Reading a minibinder interface on peptide deformylase

The target, a bacterial peptide deformylase, has this sequence: MAVRPIVLYGDPVLREKAKPVEKIDQAVKNLVADMTATLKNAKGLGLAAPQVGEPVRIFILDLSAVDLTESVRVFINPEIMETSGEVVLEEGCLSFPGIYQKINRPERVKMKATGLDGKSFTVYAGGMLARAMLHEFDHLEGKLFIDYFSPVSRALLKGKLKRLAAAL

The starting binder, a miniprotein of 83 residues, has this one: MSEEELKKLQEEVFKKAMEMKKDKKKKVKILVTDIDIYEEEELEELIELLLENGFSQVALDLDDNGDVVEITVILYEGDKVII

Structure prediction before any mutation:
Amino acid sequence: MAVRPIVLYGDPVLREKAKPVEKIDQAVKNLVADMTATLKNAKGLGLAAPQVGEPVRIFILDLSAVDLTESVRVFINPEIMETSGEVVLEEGCLSFPGIYQKINRPERVKMKATGLDGKSFTVYAGGMLARAMLHEFDHLEGKLFIDYFSPVSRALLKGKLKRLAAAL
Amino acid sequence: MSEEELKKLQEEVFKKAMEMKKDKKKKVKILVTDIDIYEEEELEELIELLLENGFSQVALDLDDNGDVVEITVILYEGDKVII
């Protein structure tokens, strides 16, 4: 279990459509363990595998971000079944340090996924949980939260986004 | 699920959630048994009820038939919005 570098905006892996996990083998379990350590170290609410350089369809959520003893929830090969409602909430992203924006997204989401145990599950979520699930799912599609920014917001952040993309 | 059964479930969930607030617990899981298939509107109403009563995160875990088998509510809102 090791903390991995978090991939920043500008890396092409963040724009790849993540590939399905075909088998939950030891490599997948090791990746999830590293993602868990990475997320806990960064004190975020969620992390998608592309953000650690692995374009596979896995994300995790740490619903108790202040309780380091709680296990994360793992979503393998997630599918959005339905969304409903709309709410504007502020978001930040570990791949965009220092950038926060109010984003309009569905208020509720019904999502199907596979857990580490290989069992399918479906969850219907609301509130900050639904927000996190939609944000992380977008990473698996190569979609970034800046894609929702208004033209004015994009213009104001253009220089900062260029600096992130140019950083080595 | 009848309207009466939904109301009873909502009351039981709300009662457990209020006990959780009284005990200053941050998370409660409620196992649900003997519940038949829910309509989507009923699930939305349950989520809305819980959100309106101060829970920042609500999860309804469903079985293959679409029936709720577990409800998770979280009171902690955290200052961070980093997803």
């Amino acid at each position: 279990m090791a903390v991995r570098p978090i991939v920043l905006y500008g890396d092409p892996v963040l724009r790849e459509k993540a590939k399905p996990v075909e088998k939950i083998d030891q490599a997948v379990k090791n990746l999830v363990a590293d993602m868990t350590a990475t997320l806990k170290n960064a004190k975020g609410l969620g992390l998608a595998a592309p953000q650690v350089g692995e374009p596979v369809r896995i994300f995790i959520l740490d619903l108790s971000a202040v309780d380091l003893t709680e296990s994360v929830r793992v979503f393998i090969n997630p599918e959005i079944m339905e969304t409903s409602g709309e709410v504007v909430l502020e978001e930040g992203c570990l791949s965009f340090p220092g950038i926060y924006q109010k984003i309009n997204r569905p208020e509720r989401v019904k999502m199907k996924a596979t857990g580490l145990d290989g069992k399918s599950f479906t969850v219907y979520a609301g509130g900050m949980l639904a927000r996190a699930m939609l944000h992380e799912f977008d990473h698996l599609e190569g979609k970034l939260f800046i894609d929702y920014f208004s033209p004015v917001s994009r213009a104001l952040l253009k220089g900062k986004l260029k600096r992130l993309a140019a950083a080595l | 699920m009848s309207e009466e059964e939904l109301k009873k479930l909502q009351e039981e969930v709300f009662k457990k959630a209020m006990e959780m607030k009284k005990d200053k617990k941050k998370k409660v899981k409620i196992l649900v048994t003997d519940i038949d298939i829910y309509e989507e509107e009923e699930l939305e109403e349950l989520i809305e009820l819980l959100l309106e009563n101060g829970f920042s995160q609500v999860a309804l875990d469903l079985d293959d038939n679409g029936d709720v088998v577990e409800i998770t509510v979280i009171l902690y809102e955290g200052d961070k919005v980093i997803i």

The site has two main parts. One is an exposed target strand running through T122, Y124 and G126. The binder's second strand pairs with it through backbone hydrogen bonds, while the binder's second helix lies over the target's Y124 and R108. The other is a pocket lined by the target's L45, G92, A132, H135 and E136, which receives the binder's tail, V81 to I83.

Every structure and binding outcome here comes from prediction, and none has been measured. Each candidate is made from the running best, initially the starting binder, and judged against it.

The first candidate changes I to N at position 47 and E to D at position 48. The predicted outcome for binding is a steep decline. In the starting binder, I47 rests against the target's R108 and Y124, and E48 forms a salt bridge with R108. The variant has no reliable pose to inspect. A polar group on a greasy patch and an acid with shorter reach could both hurt.

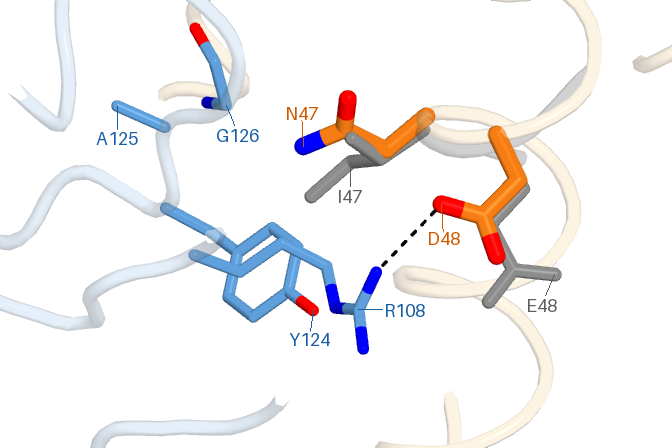
I to N at 47 and E to D at 48 near the target's R108 and Y124, with old side chains gray, new ones orange and target residues blue. Each close-up shows one of several predicted models, with close polar atoms joined by dashes; some don't hold up in repeat predictions, and the text doesn't count them.

With I to M at position 47 and L to V at position 51 installed, the binder is expected to be inferior. M47 keeps the isoleucine's partners and adds the target's A125, but V51 loses leucine's contact with the target's G126 and G127. Valine may be too short to cross the gap.

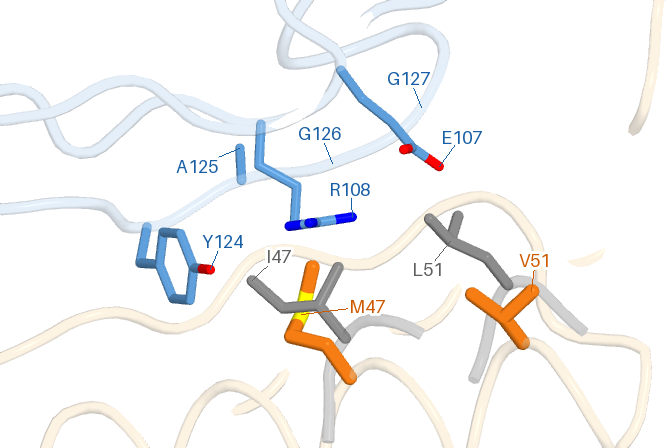
I to M at 47 and L to V at 51, with the target's R108, Y124, G126 and G127.

According to the prediction, the variant with I to H at position 47 and I to Q at position 83 binds far worse than the running best. Both changes make a nonpolar contact polar, one over the target's Y124 and one in the pocket beside its A132 and H135. No dependable pose emerges, and the blame cannot be divided.

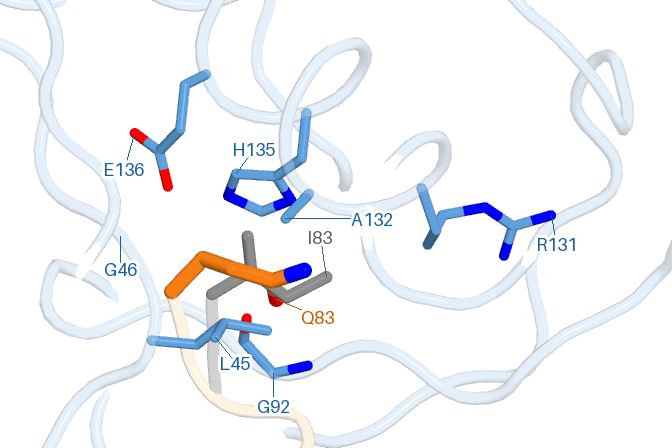
I to Q at 83, with the target's G92, A132, H135 and E136.

On this prediction, D to V at position 61 with I to T at position 83 would leave binding about the same. Binder position 61 trades a salt bridge with the target's R73 for packing against R73, F121 and V123. The hydroxyl-bearing T83 hydrogen bonds to the target's H135 and E136, so the pocket seems to accept a small polar residue that finds partners. The starting binder remains the running best.

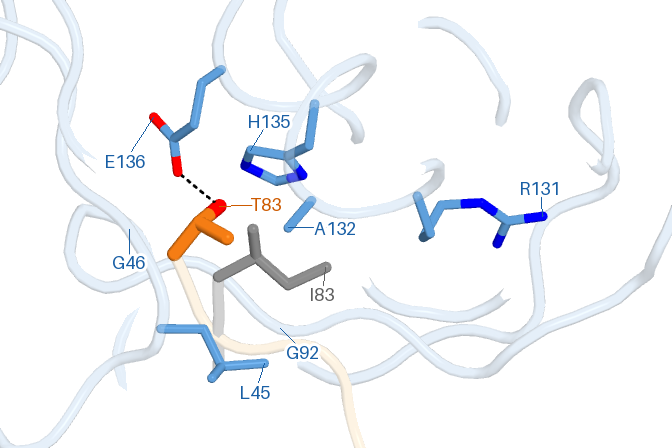
I to T at 83, with the target's G46, G92, H135 and E136.

Once I to K at position 82 and I to V at position 83 are introduced, the modelled interaction persists essentially unaltered. K82 gives up packing on the target's C93 and Y100 but hydrogen bonds to the backbone of its A42. The smaller V83 still touches A132 and H135 in the pocket. Both keep their backbone bonds, to the target's L45 and G92 respectively, which may explain the tolerance. Neither change is kept.

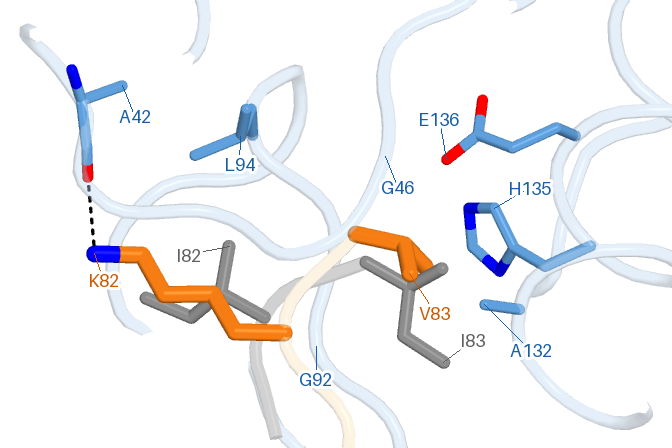
I to K at 82 and I to V at 83, with the target's A42, G92, L94 and H135.

Swapping in D to S at position 61 and I to F at position 83 is predicted to leave a weaker binder. S61 offers the target's R73 a neutral hydrogen bond in place of the salt bridge. F83 fits the pocket and adds a backbone bond to the target's L94, while the binder's E44 loses its hold on the target's Y124. This pair alone cannot show which change is costly.

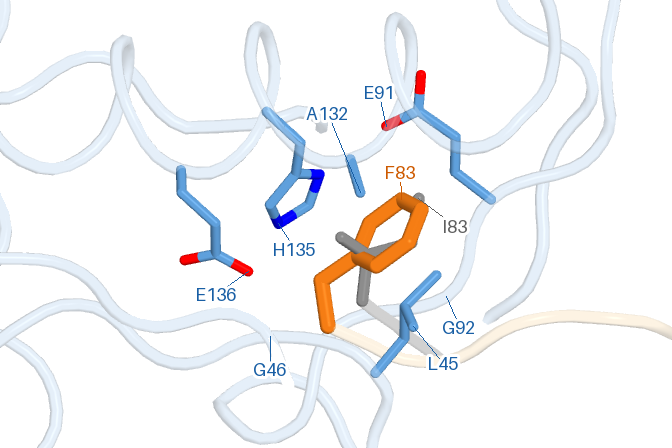
I to F at 83, with the target's L45, E91, A132 and H135.

The next candidate changes K to L at position 26, E to Q at position 48 and I to R at position 83. The computed outcome is a decline in binding. L26 settles against the target's V66, and Q48 reduces the salt bridge with its R108 to a hydrogen bond. R83 leaves the pocket for the target's C93 and L94, and the binder's V81 loses its backbone bond to the target's G92. A long, charged side chain plausibly disturbs the tail's seating.

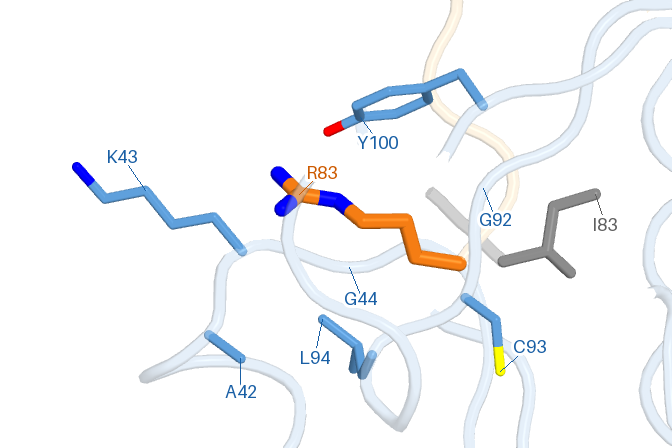
I to R at 83, with the target's G92, C93 and L94.

With I to V at position 47 and I to L at position 74 in place, the model gives an inferior binder. V47 still meets the target's R108 and Y124, though with one carbon fewer, and L74 only grazes the target's L63, which isoleucine packed against. Even conservative changes can apparently loosen a fit.

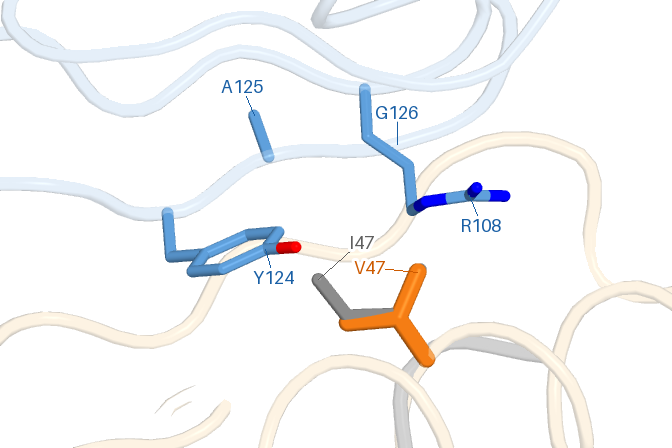
I to V at 47, with the target's R108 and Y124.

The variant with E to D at position 40 and I to F at position 83 is predicted to bind about as well as the running best. D40 preserves both the salt bridge with the target's K110 and the unfavorable closeness to its E82. F83 makes the same contacts as in its earlier appearance, which suggests that serine at binder position 61 was the liability then. The running best is still the starting binder.

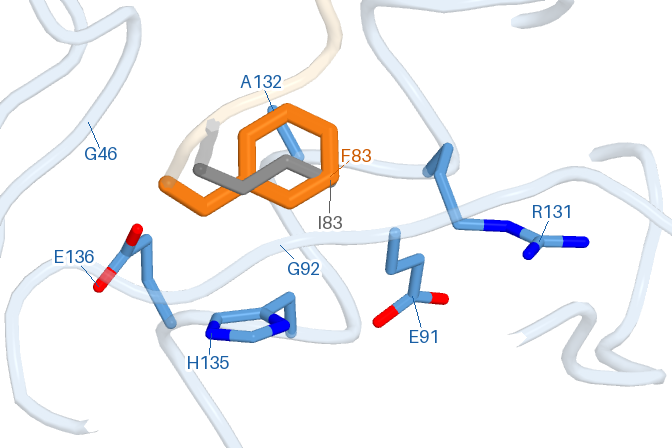
I to F at 83, with the target's G92, R131, A132 and H135.

By the prediction, E to Y at position 40 with D to L at position 61 would make binding weaker. Together they remove the acids that pair with the target's K110 and R73, and no trustworthy pose results. Valine was tolerated at binder position 61, so losing that charge is unlikely to be the whole explanation.

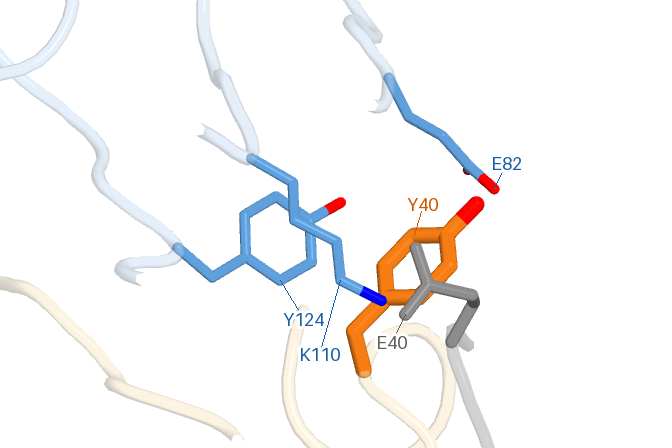
E to Y at 40, laid onto the earlier design's pose, with the target's E82, K110 and Y124.

Once Q to L at position 57 and V to A at position 58 are introduced, the predicted interaction strengthens. The pose shifts: the backbone of binder position 58 now pairs with the target's Y124 instead of G126, a slide of two residues. Where glutamine lay on the target's M128 and L129, leucine packs on V123, A125 and L129, a nonpolar patch that should suit it. The binder's E40 also moves away from the target's E82. This becomes the running best.

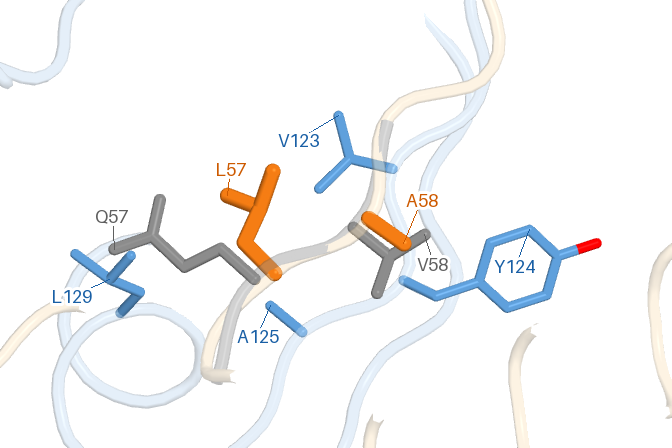
Q to L at 57 and V to A at 58, with the old binder laid onto the new pose and the target's V123, Y124, A125 and L129.

Swapping in E to K at position 52, A to V at position 58 and A to I at position 59 is expected to give a stronger binder. K52, like the glutamate, hardly reaches the target's R108, and the restored V58 keeps the backbone bond to its Y124. The clearest difference is I59, which packs on the target's R73, F121 and V123, filling space that alanine left open. That is the likeliest source of the gain, and all three changes carry forward.

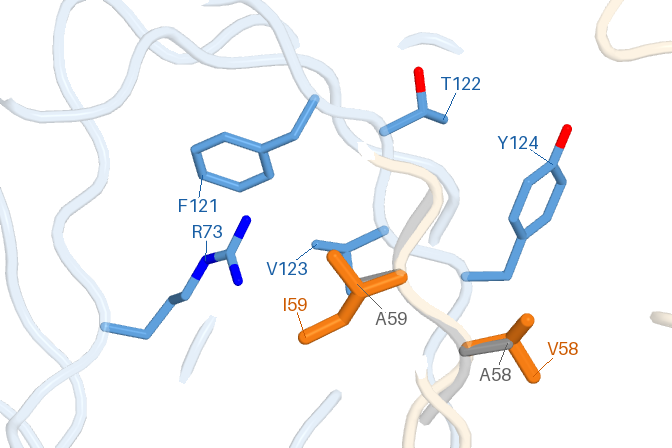
A to I at 59 and A to V at 58, with the target's R73, F121, V123 and Y124.

Another candidate changes L to Q at position 57 and I to A at position 59. The predicted outcome is a large decline. Q57 returns to the target's M128 and L129, A59 only brushes its neighbors, and the shifted pose regains contacts of the starting design. With the binder's K52 and V58 unchanged, this points to the nonpolar pair at 57 and 59 as what holds the newer alignment.

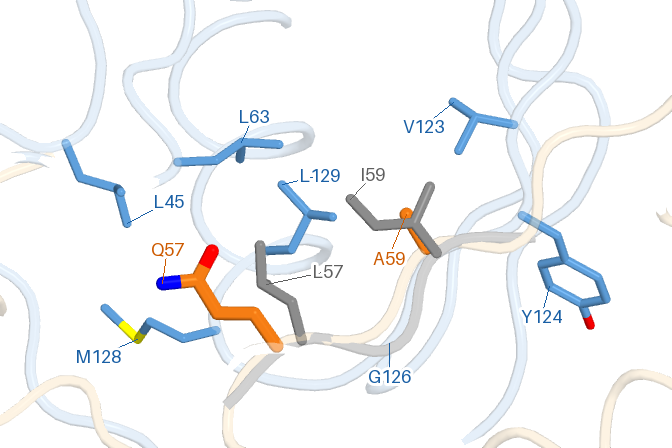
L to Q at 57 and I to A at 59, with the old binder laid onto the new pose and the target's V123, M128 and L129.

With L to N at position 51, K to I at position 52 and I to V at position 74 installed, the binder is predicted to be much inferior. L51 had packed on the target's R108, Y124 and A125, whereas N51 merely skims its G127. I52 finds no lasting partner, and position 74 moves from the target's V66 to its L63. The lost leucine packing is a plausible cause, though it is not isolated.

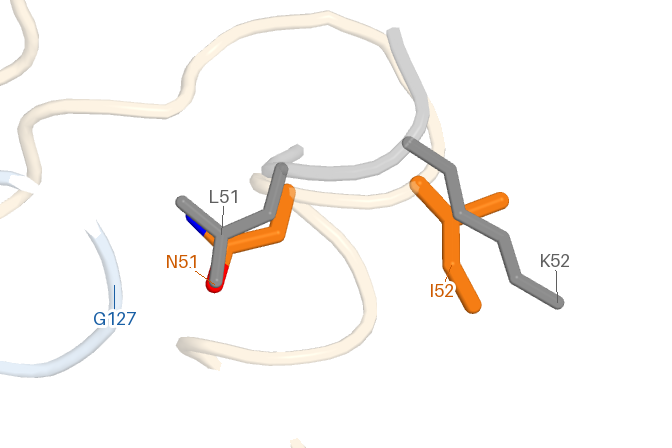
L to N at 51 and K to I at 52, with the old binder laid onto the new pose and the target's G127.

According to the prediction, the variant with L to M at position 57 and L to Y at position 62 binds better than the running best. M57 stays on the target's V123, A125 and L129, though it no longer meets L63. Y62 keeps the backbone bond to the target's S120, extends its packing to F121 and T122, and hydrogen bonds to T122. A ring with a hydroxyl seems well suited to this partly polar surface. The pair is carried forward as the running best.

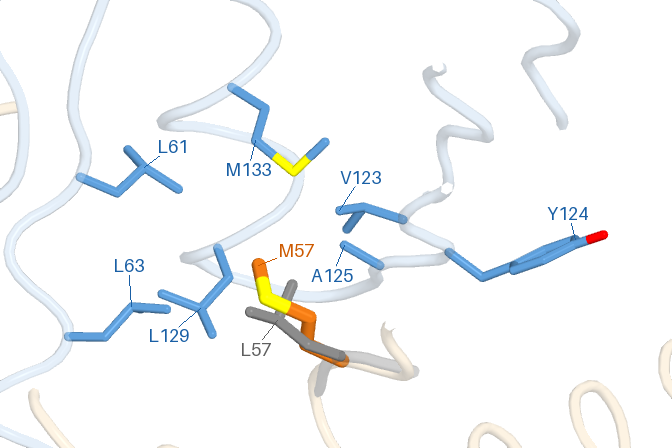
L to M at 57, with the target's L63, V123, A125 and L129.

On this prediction, Q to M at position 10 with E to Q at position 40 would make no real difference to binding. Binder position 10 has no steady contact either way, and E40 by now only grazes the target's K110 and K112, so Q40 has little to lose. The running best stands.

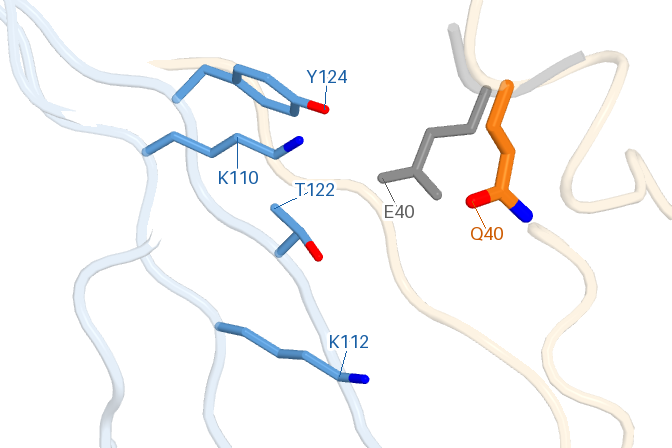
E to Q at 40, with the target's K110, K112, T122 and Y124.

Once L to I at position 51 and K to Y at position 80 are introduced, the computed interaction weakens. I51 still packs on the target's R108, and Y80 adds the target's A65 and M128 to lysine's contact with L45. The binder's Y76 loses its own contact with L45, but the contacts do not clearly explain the decline.

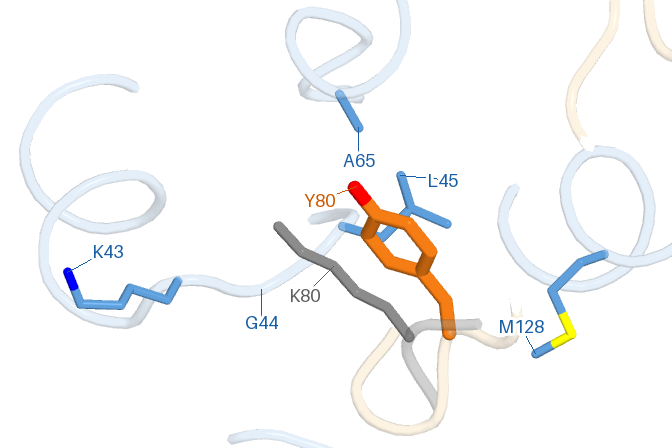
K to Y at 80, with the target's L45, A65 and M128.

The best design overall is the one that introduced M57 and Y62, and its sequence is: MSEEELKKLQEEVFKKAMEMKKDKKKKVKILVTDIDIYEEEELEELIELLLKNGFSMVILDYDDNGDVVEITVILYEGDKVII

It differs from the start by E to K at 52, Q to M at 57, A to I at 59 and L to Y at 62. It has a confidently modelled interface and is predicted to bind far better than the starting binder.

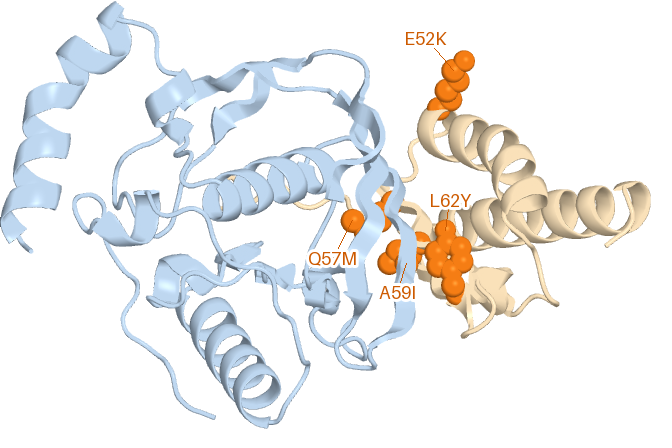
The whole final complex, with the target pale blue, the binder pale orange and the side chains that differ from the start as orange spheres.

The predictions favor, above all, a paired strand backed by nonpolar side chains. Binder positions 56, 58, 60 and 62 make backbone bonds to the target's G126, Y124, T122 and S120. Between them, position 57 wants leucine or methionine against the target's V123, A125 and L129, and position 59 wants isoleucine against F121 and V123. Tyrosine suits position 62, and aspartate at 61 pairs with the target's R73.

On the binder's helix, the predictions favor keeping I47 on the target's Y124, with L51 and E48 at its R108. Every candidate that altered these, or the binder's I74, fared worse, although always with other changes present. The tail is more forgiving, provided its backbone bonds to the target's L45 and G92 stay in place: isoleucine, valine, threonine and phenylalanine all appear acceptable at 83. What to avoid, on this evidence, is glutamine at 57 together with alanine at 59, polar or smaller residues at 47 and 51, and arginine at 83.